A nanobody against a PqqD family protein from Thermomonas

The starting design is a nanobody of 126 residues that meets its target, a PqqD family protein from Thermomonas sp., mainly through its third complementarity-determining loop, CDR3.

Target sequence: MEHRRLRRSPDALATQVDGDIMMLVLSTGMYHSLSGVAARIWEVLETPSTLDEISARIAEEYGVSLEQCRMDTQAFLADLSRAGLVDDFA

Starting nanobody: QVQLVESGGGLVQAGGSLRLSCAVSGRTDRISYAGWFRQAPGKEREFVATIDWNGGSTLYADSVKGRFTISRDTAKNMVFLQMNSLKIEDTALYYCAVMLVYGSEDYPYRASIIYWGQGTQVTVSS

Structure prediction before any mutation:
Amino acid sequence: MEHRRLRRSPDALATQVDGDIMMLVLSTGMYHSLSGVAARIWEVLETPSTLDEISARIAEEYGVSLEQCRMDTQAFLADLSRAGLVDDFA
Amino acid sequence: QVQLVESGGGLVQAGGSLRLSCAVSGRTDRISYAGWFRQAPGKEREFVATIDWNGGSTLYADSVKGRFTISRDTAKNMVFLQMNSLKIEDTALYYCAVMLVYGSEDYPYRASIIYWGQGTQVTVSS
């Protein structure tokens, strides 16, 4: 995970509603919503990014320790990958 | 990979009762809240009830207070909605949802993802 460059999955359709992101995974038909820092991380992933790149940016923007931010962001991104919302950039 | 499967919907006469169930499978170790929402034809989805997954505290929409009860079984990863004294205006597609939360209330990092079920139809007739 930590050295992999992640991208938004082309299988995920997303639209922004009042700062939240509403999402549909085409292959599963599952709906998801992202809010808070999750929505901001999705915005950062407009550009394929590594865990370290995402964490550094989020830690700076939110004024939190990089180490704690990285742990929480890693757990979040792992679940996005399992849901089919992000995958590896080729 | 969180899956939600609702059941228990159906046709019922006004004044009757139904119990909805939602089975949550997959990655369930970060569930912080569970809830029920509903959408009537031609209307926006509306909040019905939520339950704090670990603490068990509940919140209800005013329109259902005293008639509906949300509960959960954390060992079996089940969410329930007991609906009593049903009214015609309760007719809707009812969705189960769970929220996973990353971070804590102690610092400004809070990321949330909501997983939604496909819904179960409740139809109340006179």

Residues are numbered sequentially along each chain, not by an antibody scheme. The nanobody's Tyr102, Tyr107 and Tyr109 lie against the target's helices, while its Arg110, Ser112, Ile114 and framework Trp116 pair backbone to backbone with target Val37, Ser35, Ser33 and Tyr31. All structures and binding outcomes here are computational estimates, and none has been measured. Each mutant is compared with the parent sequence, the best design up to that point, which is replaced only when a mutant improves on it.

The first mutant is Tyr109→Val + Tyr115→Ala. Tyr109 rests among target Val37, Ile58, Cys69 and Asp72 and hydrogen-bonds to Thr73, while Tyr115 leans on target His32. The calculation strongly disfavors the pair and yields no reliable binding geometry. Lost aromatic packing is a likely cause, although the two changes cannot be judged separately.

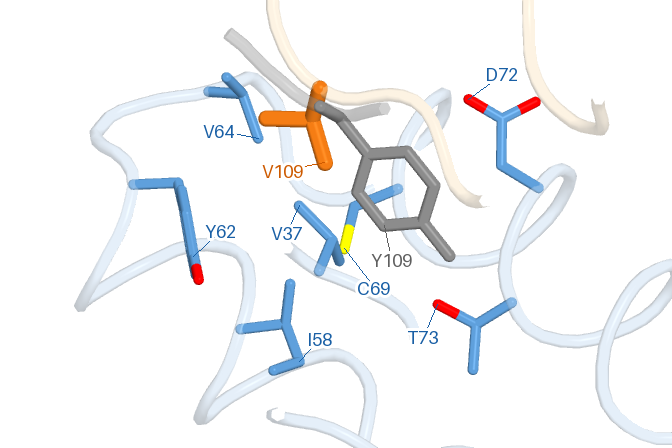
Tyr109→Val, with the old side chain gray, the new one orange, and target residues including Val37, Ile58 and Thr73 blue. Each close-up shows one of several predicted models, with close polar atoms joined by dashes; only those that persist from model to model count as bonds in the text.

Tyr115→Asn alters only the ring that leans on target His32. It is expected to reduce affinity. Asparagine hydrogen-bonds to the histidine instead of packing against it, and nanobody Gln118 loses its bond to the backbone of target Gly29. A small polar group seems a poor substitute for the ring.

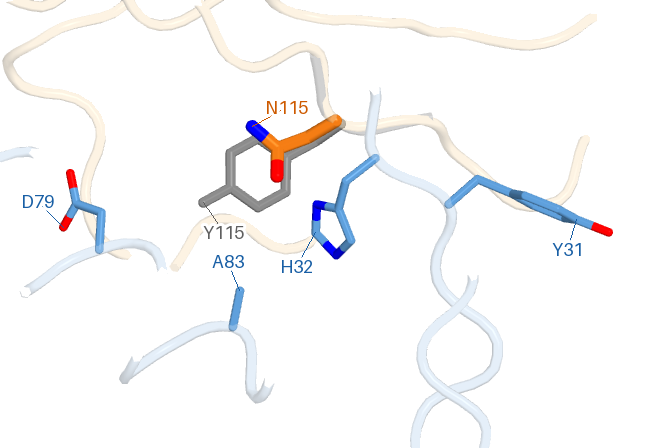
Tyr115→Asn beside target Tyr31, His32, Asp79 and Ala83.

Tyr107→Trp enlarges a residue that covers target Val64 and Gln68 and hydrogen-bonds to Asp72. The change is predicted to be very damaging, and the nanobody can no longer be placed with confidence. The indole lacks tyrosine's hydroxyl and may also be too broad for the site.

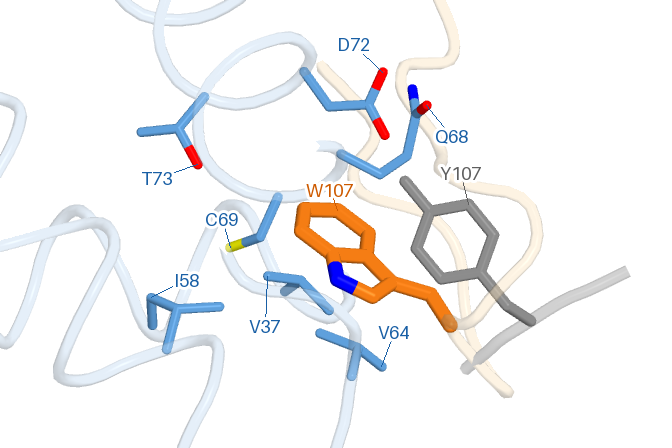
Tyr107→Trp with target Val64, Gln68 and Asp72.

In Tyr102→Asp + Gly103→His, the original tyrosine lies on target Ala75, Phe76 and Asp79, hydrogen-bonding to the last, and the glycine grazes target Asp72. A large loss of affinity is expected. No dependable complex emerges. A carboxylate near the target's aspartates could be repelled, and histidine could crowd the loop, but either change might be responsible.

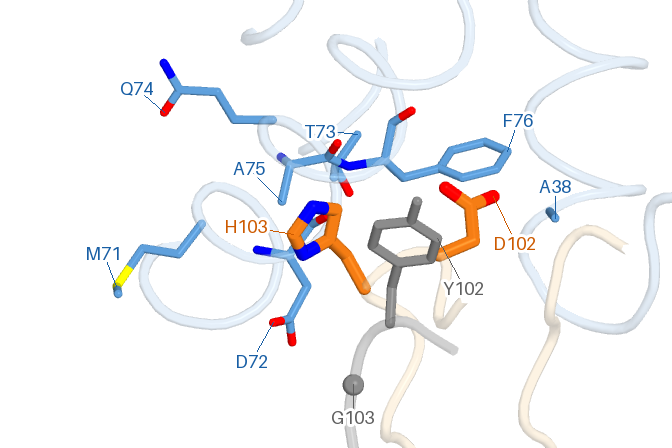
Tyr102→Asp + Gly103→His, laid onto the earlier design's pose near target Asp72, Ala75 and Phe76.

Pro108→Gly removes a CDR3 ring that sits against target Val64. The calculation favors this mutant, which becomes the parent sequence. Glycine only brushes target Tyr62 and Val64, so added contact does not explain the gain. A freer backbone may help the flanking tyrosines settle into their sites.

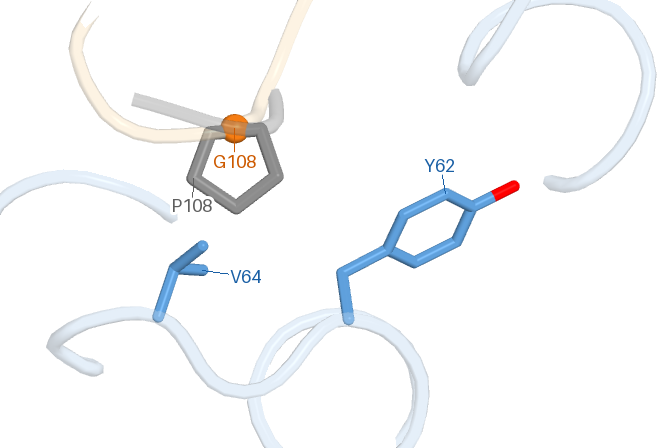
Pro108→Gly next to target Tyr62 and Val64.

Ile113→Leu reshapes a side chain in contact with His32 and Leu34 of the target's strand. It is predicted to be advantageous and is carried forward with Gly108. Leucine keeps target Leu34 but exchanges His32 for Leu80 on the neighboring helix. Moving the branch away from the backbone probably suits the hydrophobic space between strand and helix.

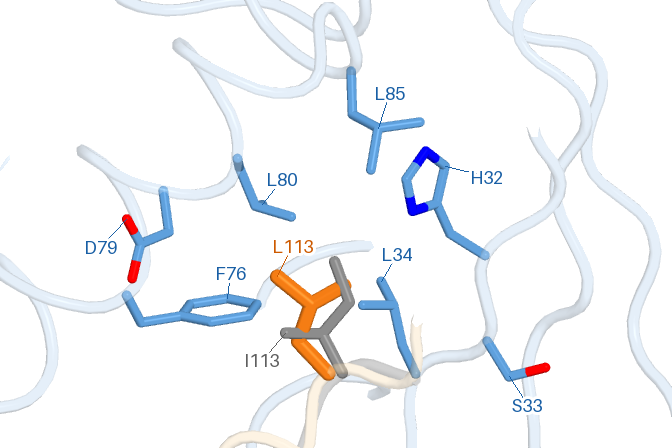
Ile113→Leu among target His32, Leu34 and Leu80.

Ala111→Leu adds bulk where a methyl group meets target Val37 and Ala38. This is expected to reduce affinity sharply. Leucine does reach target Phe76, but nanobody Tyr107 leaves target Val64, and Tyr109 takes up that contact while losing target Ile58 and its bond to the Thr73 backbone. The larger side chain appears to gain its contact by displacing both tyrosines.

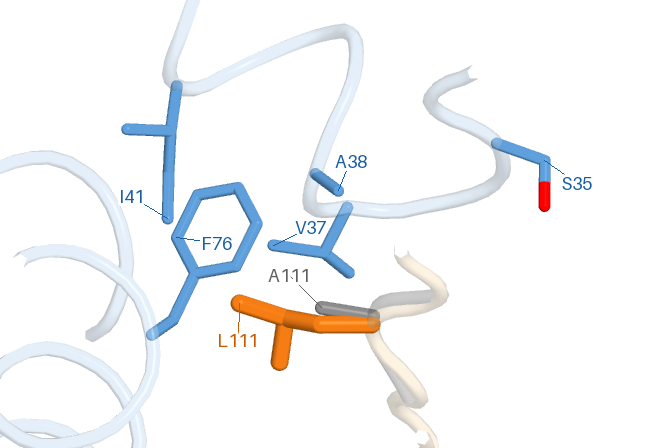
Ala111→Leu with target Val37, Ala38 and Phe76.

Leu113→Met puts an unbranched chain in place of the leucine touching target Leu34 and Leu80. The change is predicted to be tolerated, without clear benefit, and leucine stays. Methionine retains both contacts and adds target His32 and Phe76; the cost of ordering a more flexible chain may offset the extra packing.

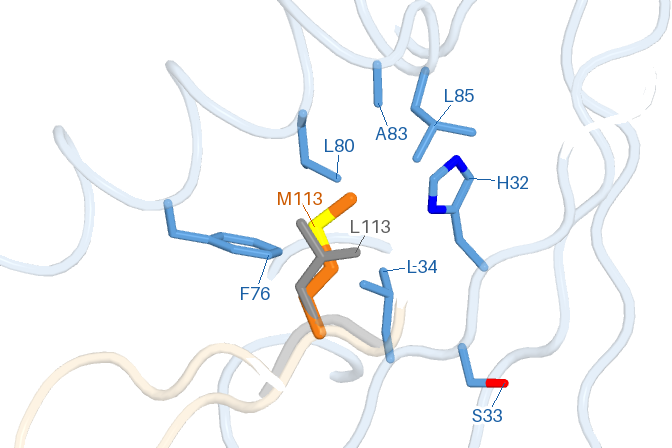
Leu113→Met among target His32, Leu34, Phe76 and Leu80.

Met99→Glu + Glu105→Asp involves two CDR3 residues with no persistent contact with the target. The pair is expected to enhance affinity, and both changes enter the parent sequence. Neither new residue engages the target steadily, so the contacts leave the result unexplained. An effect on loop shape or charge is possible, but cannot be assigned to either change.

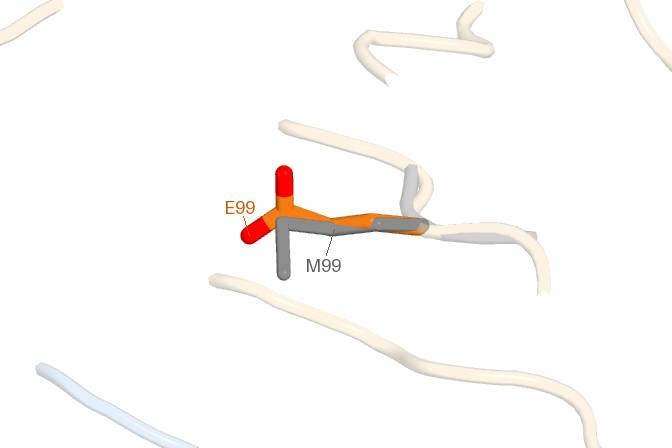
Met99→Glu, with no target residue close enough to be drawn.

Arg30→Pro + Tyr115→Arg replaces a CDR1 arginine that skims target Ala75 and Asp79, together with the tyrosine on target His32. The mutant is disfavored by the calculation. Arg115 packs against and hydrogen-bonds to that histidine and forms a salt bridge with target Asp79. However, Pro30 makes no lasting contact, and nanobody Arg27 and Ile114 lose their packing on target Arg82 and Ser33, respectively. These losses may outweigh the salt bridge, whichever change causes them.

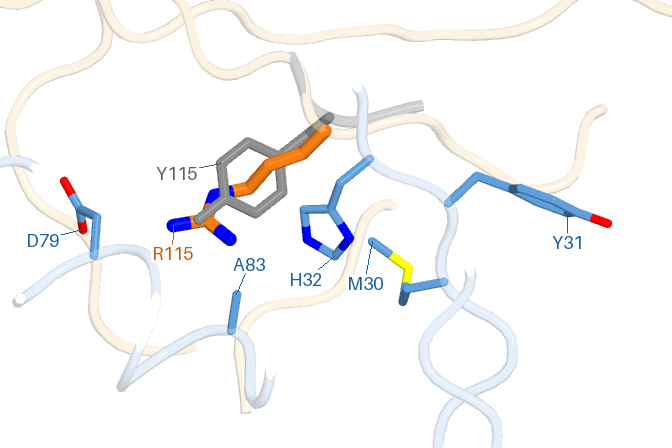
Tyr115→Arg near target His32 and Asp79.

Tyr102→Ile sets an aliphatic group where the ring spans target Ala75, Phe76 and Asp79. The predicted damage is severe. Isoleucine touches target Asp72 and Phe76 but cannot hydrogen-bond to Asp79, and nanobody Tyr107 slips off target Val64. Hydrophobicity alone seems insufficient on this partly acidic helix.

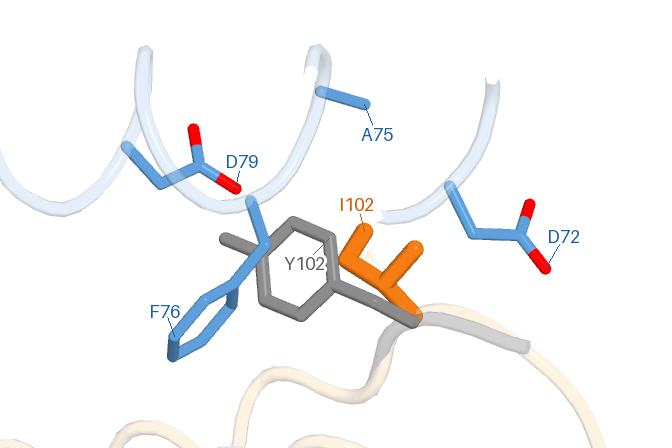
Tyr102→Ile against target Asp72, Ala75, Phe76 and Asp79.

Gly103→Ser gives a small side chain to the residue in glancing contact with target Asp72. Affinity is expected to fall. Serine makes no more of that contact, while nanobody Tyr107 loses its hydrogen bond to the same aspartate. The loop may need a conformation that glycine adopts more easily.

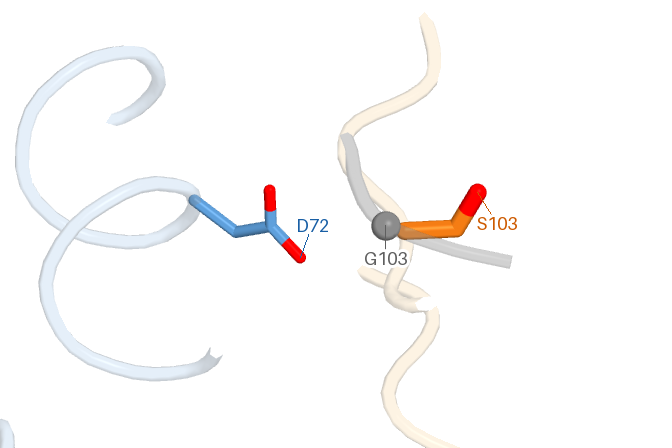
Gly103→Ser beside target Asp72.

Ile114→Tyr alters a residue that lies against target Ser33 and pairs with its backbone. The calculation finds little difference, so isoleucine is retained. Tyrosine preserves those interactions and adds a backbone hydrogen bond with target His32, while nanobody Tyr115 gains target Ala83. This position probably contributes mostly through its main chain.

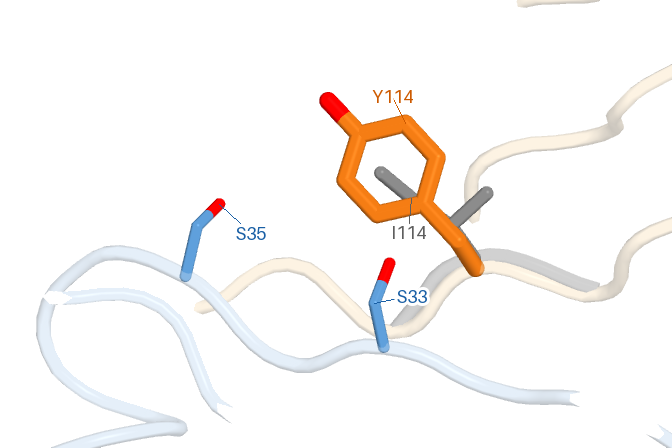
Ile114→Tyr with target Ser33 and Ser35.

Gly103→Tyr introduces an aromatic ring at the glycine bordering target Asp72. It is strongly disfavored by the calculation. Despite its size, the tyrosine still scarcely meets the aspartate, suggesting that the loop gives up glycine's freedom for no useful packing.

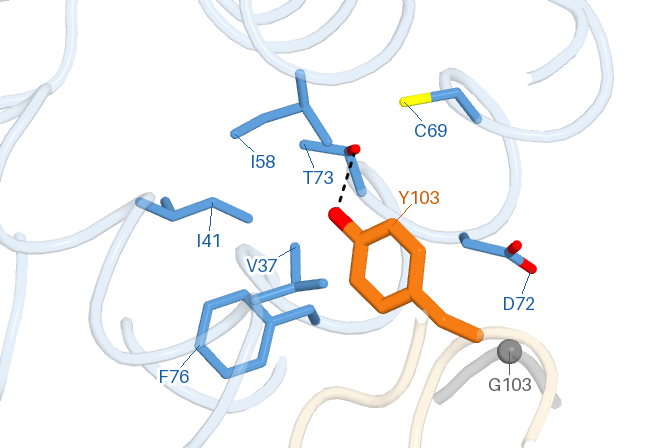
Gly103→Tyr with target Val37, Ile41, Asp72 and Thr73.

Tyr109→Ser + Tyr115→Phe shortens the residue lodged among target Val37, Ile58, Cys69, Asp72 and Thr73, and takes the hydroxyl from the ring on target His32. Together they are expected to reduce affinity greatly. Phe115 keeps its histidine contact, whereas Ser109 only grazes target Val37, Tyr62 and Val64, and nanobody Tyr107 loses target Gln68. The vacated Tyr109 site is the more plausible cause, though this mutant does not isolate it.

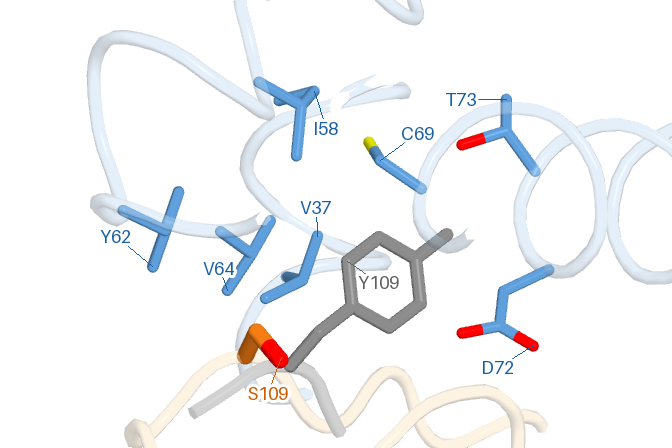
Tyr109→Ser among target Val37, Ile58, Cys69 and Thr73.

Arg27→Pro removes a CDR1 side chain that lies against target Arg82, bringing two positive charges together. The change is predicted to be neutral and is not kept. Proline has no stable contact with the target, so relief of repulsion may balance the loss of packing.

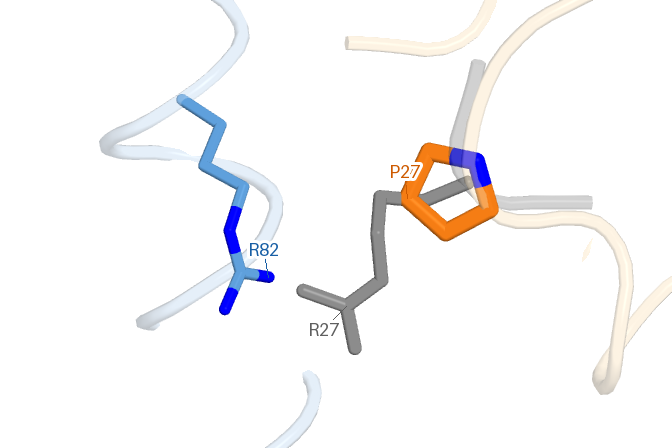
Arg27→Pro near target Arg82.

Gly103→Phe places a wholly nonpolar ring at the glycine that brushes target Asp72. The calculation disfavors it heavily. Phenylalanine packs against target Val37, Ile41, Asp72 and Thr73, but nanobody Tyr109 moves from target Ile58 toward Tyr62 and Val64. Nanobody Tyr107 also loses target Val64 and its bond to Asp72. The new ring seems to compete for an occupied site, consistent with a loop that accommodates side chains poorly at this position.

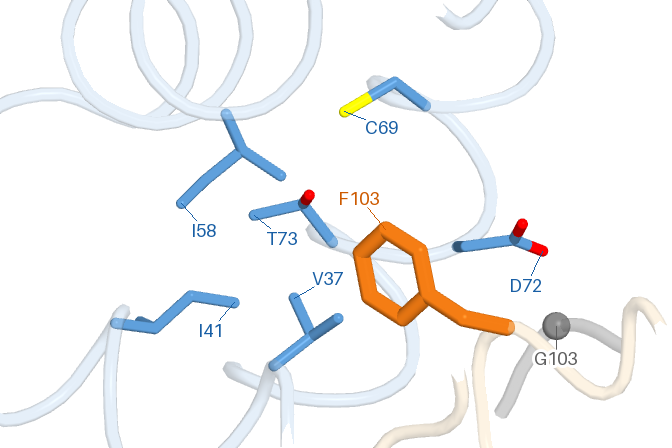
Gly103→Phe among target Val37, Ile41, Asp72 and Thr73.

Leu113→Met recurs, now in the parent sequence carrying Glu99 and Asp105, where leucine still touches target Leu34 and Leu80. Expected affinity is essentially unchanged, and leucine remains. Methionine again adds target His32 and Phe76, while nanobody Gln1 gains target Ala83 and Arg27 stops packing against target Arg82. Either side chain appears to fill the site adequately.

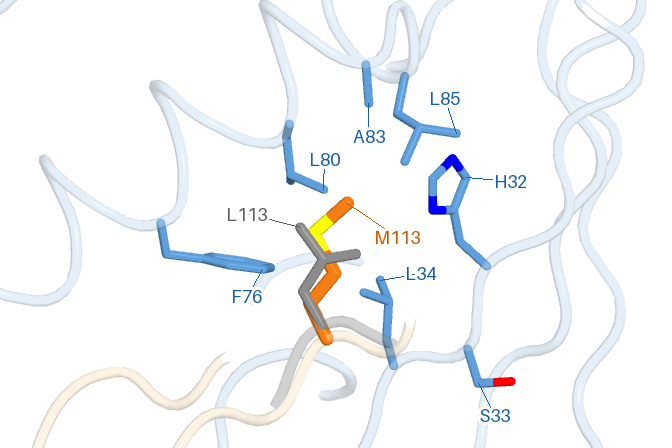
Leu113→Met with target His32, Leu34, Phe76 and Leu80.

Tyr102→Asn + Leu113→Phe removes the ring lying on target Ala75, Phe76 and Asp79, and adds one at the position touching target Leu34 and Leu80. The combination is predicted to be highly damaging. Asn102 still meets target Ala75 and Phe76 and bonds to Asp79. Phe113 spreads to target His32, Phe76, Asp79, Ala83 and Leu85, and nanobody Ala111 also reaches Phe76. These contacts do not explain the loss, which could reflect the missing ring at 102, crowding at 113, or both.

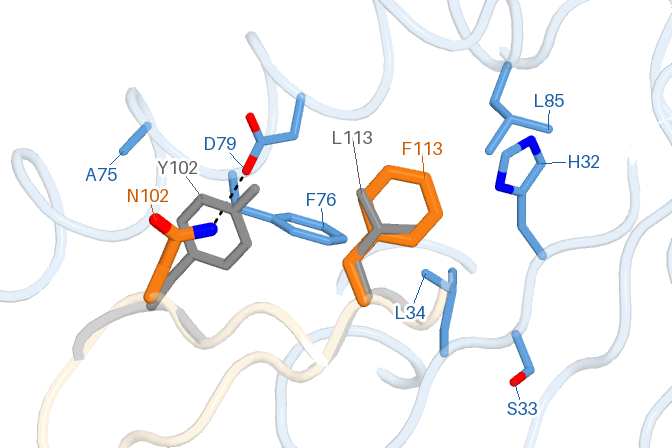
Tyr102→Asn + Leu113→Phe with target His32, Leu34, Ala75, Phe76 and Asp79.

The best design overall carries Met99→Glu + Glu105→Asp + Pro108→Gly + Ile113→Leu. The calculation strongly favors it over the starting nanobody and models its interface with confidence.

Final nanobody: QVQLVESGGGLVQAGGSLRLSCAVSGRTDRISYAGWFRQAPGKEREFVATIDWNGGSTLYADSVKGRFTISRDTAKNMVFLQMNSLKIEDTALYYCAVELVYGSDDYGYRASLIYWGQGTQVTVSS

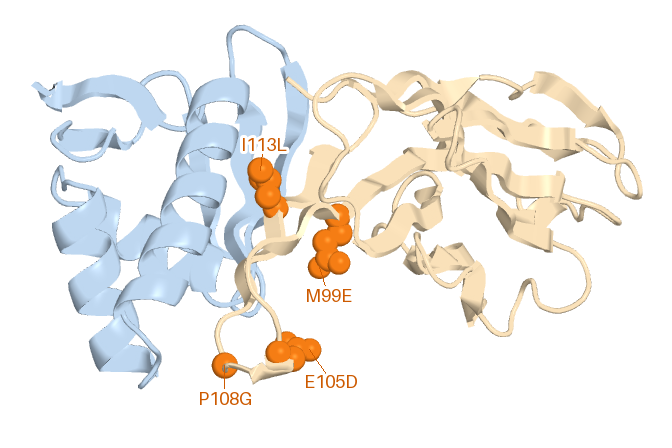
The final complex, with the target pale blue, the nanobody pale orange and the side chains that differ from the start as orange spheres.

Against this target, the predictions favor a binder that pairs its backbone with the stretch from target Tyr31 to Val37 and lays tyrosines on the adjoining helices. Binder Tyr102, Tyr107 and Tyr109 each combine ring packing with hydrogen bonding, to target Asp79, Asp72 and Thr73, respectively, although Tyr109 is only ever replaced alongside another residue. Binder position 113 is best served by leucine or methionine reaching target Leu34 and Leu80, while the rings of Tyr115 and Trp116 cover target His32. Within CDR3, the calculation prefers glycine at 103 and 108, alanine at 111, and Glu99 with Asp105 as a pair. It allows some latitude at binder positions 27 and 114.

The predictions argue against replacing the interface tyrosines, adding a side chain at 103 or putting bulk at 111. New contacts bring no expected benefit when they unseat Tyr107 and Tyr109 from their places on the target.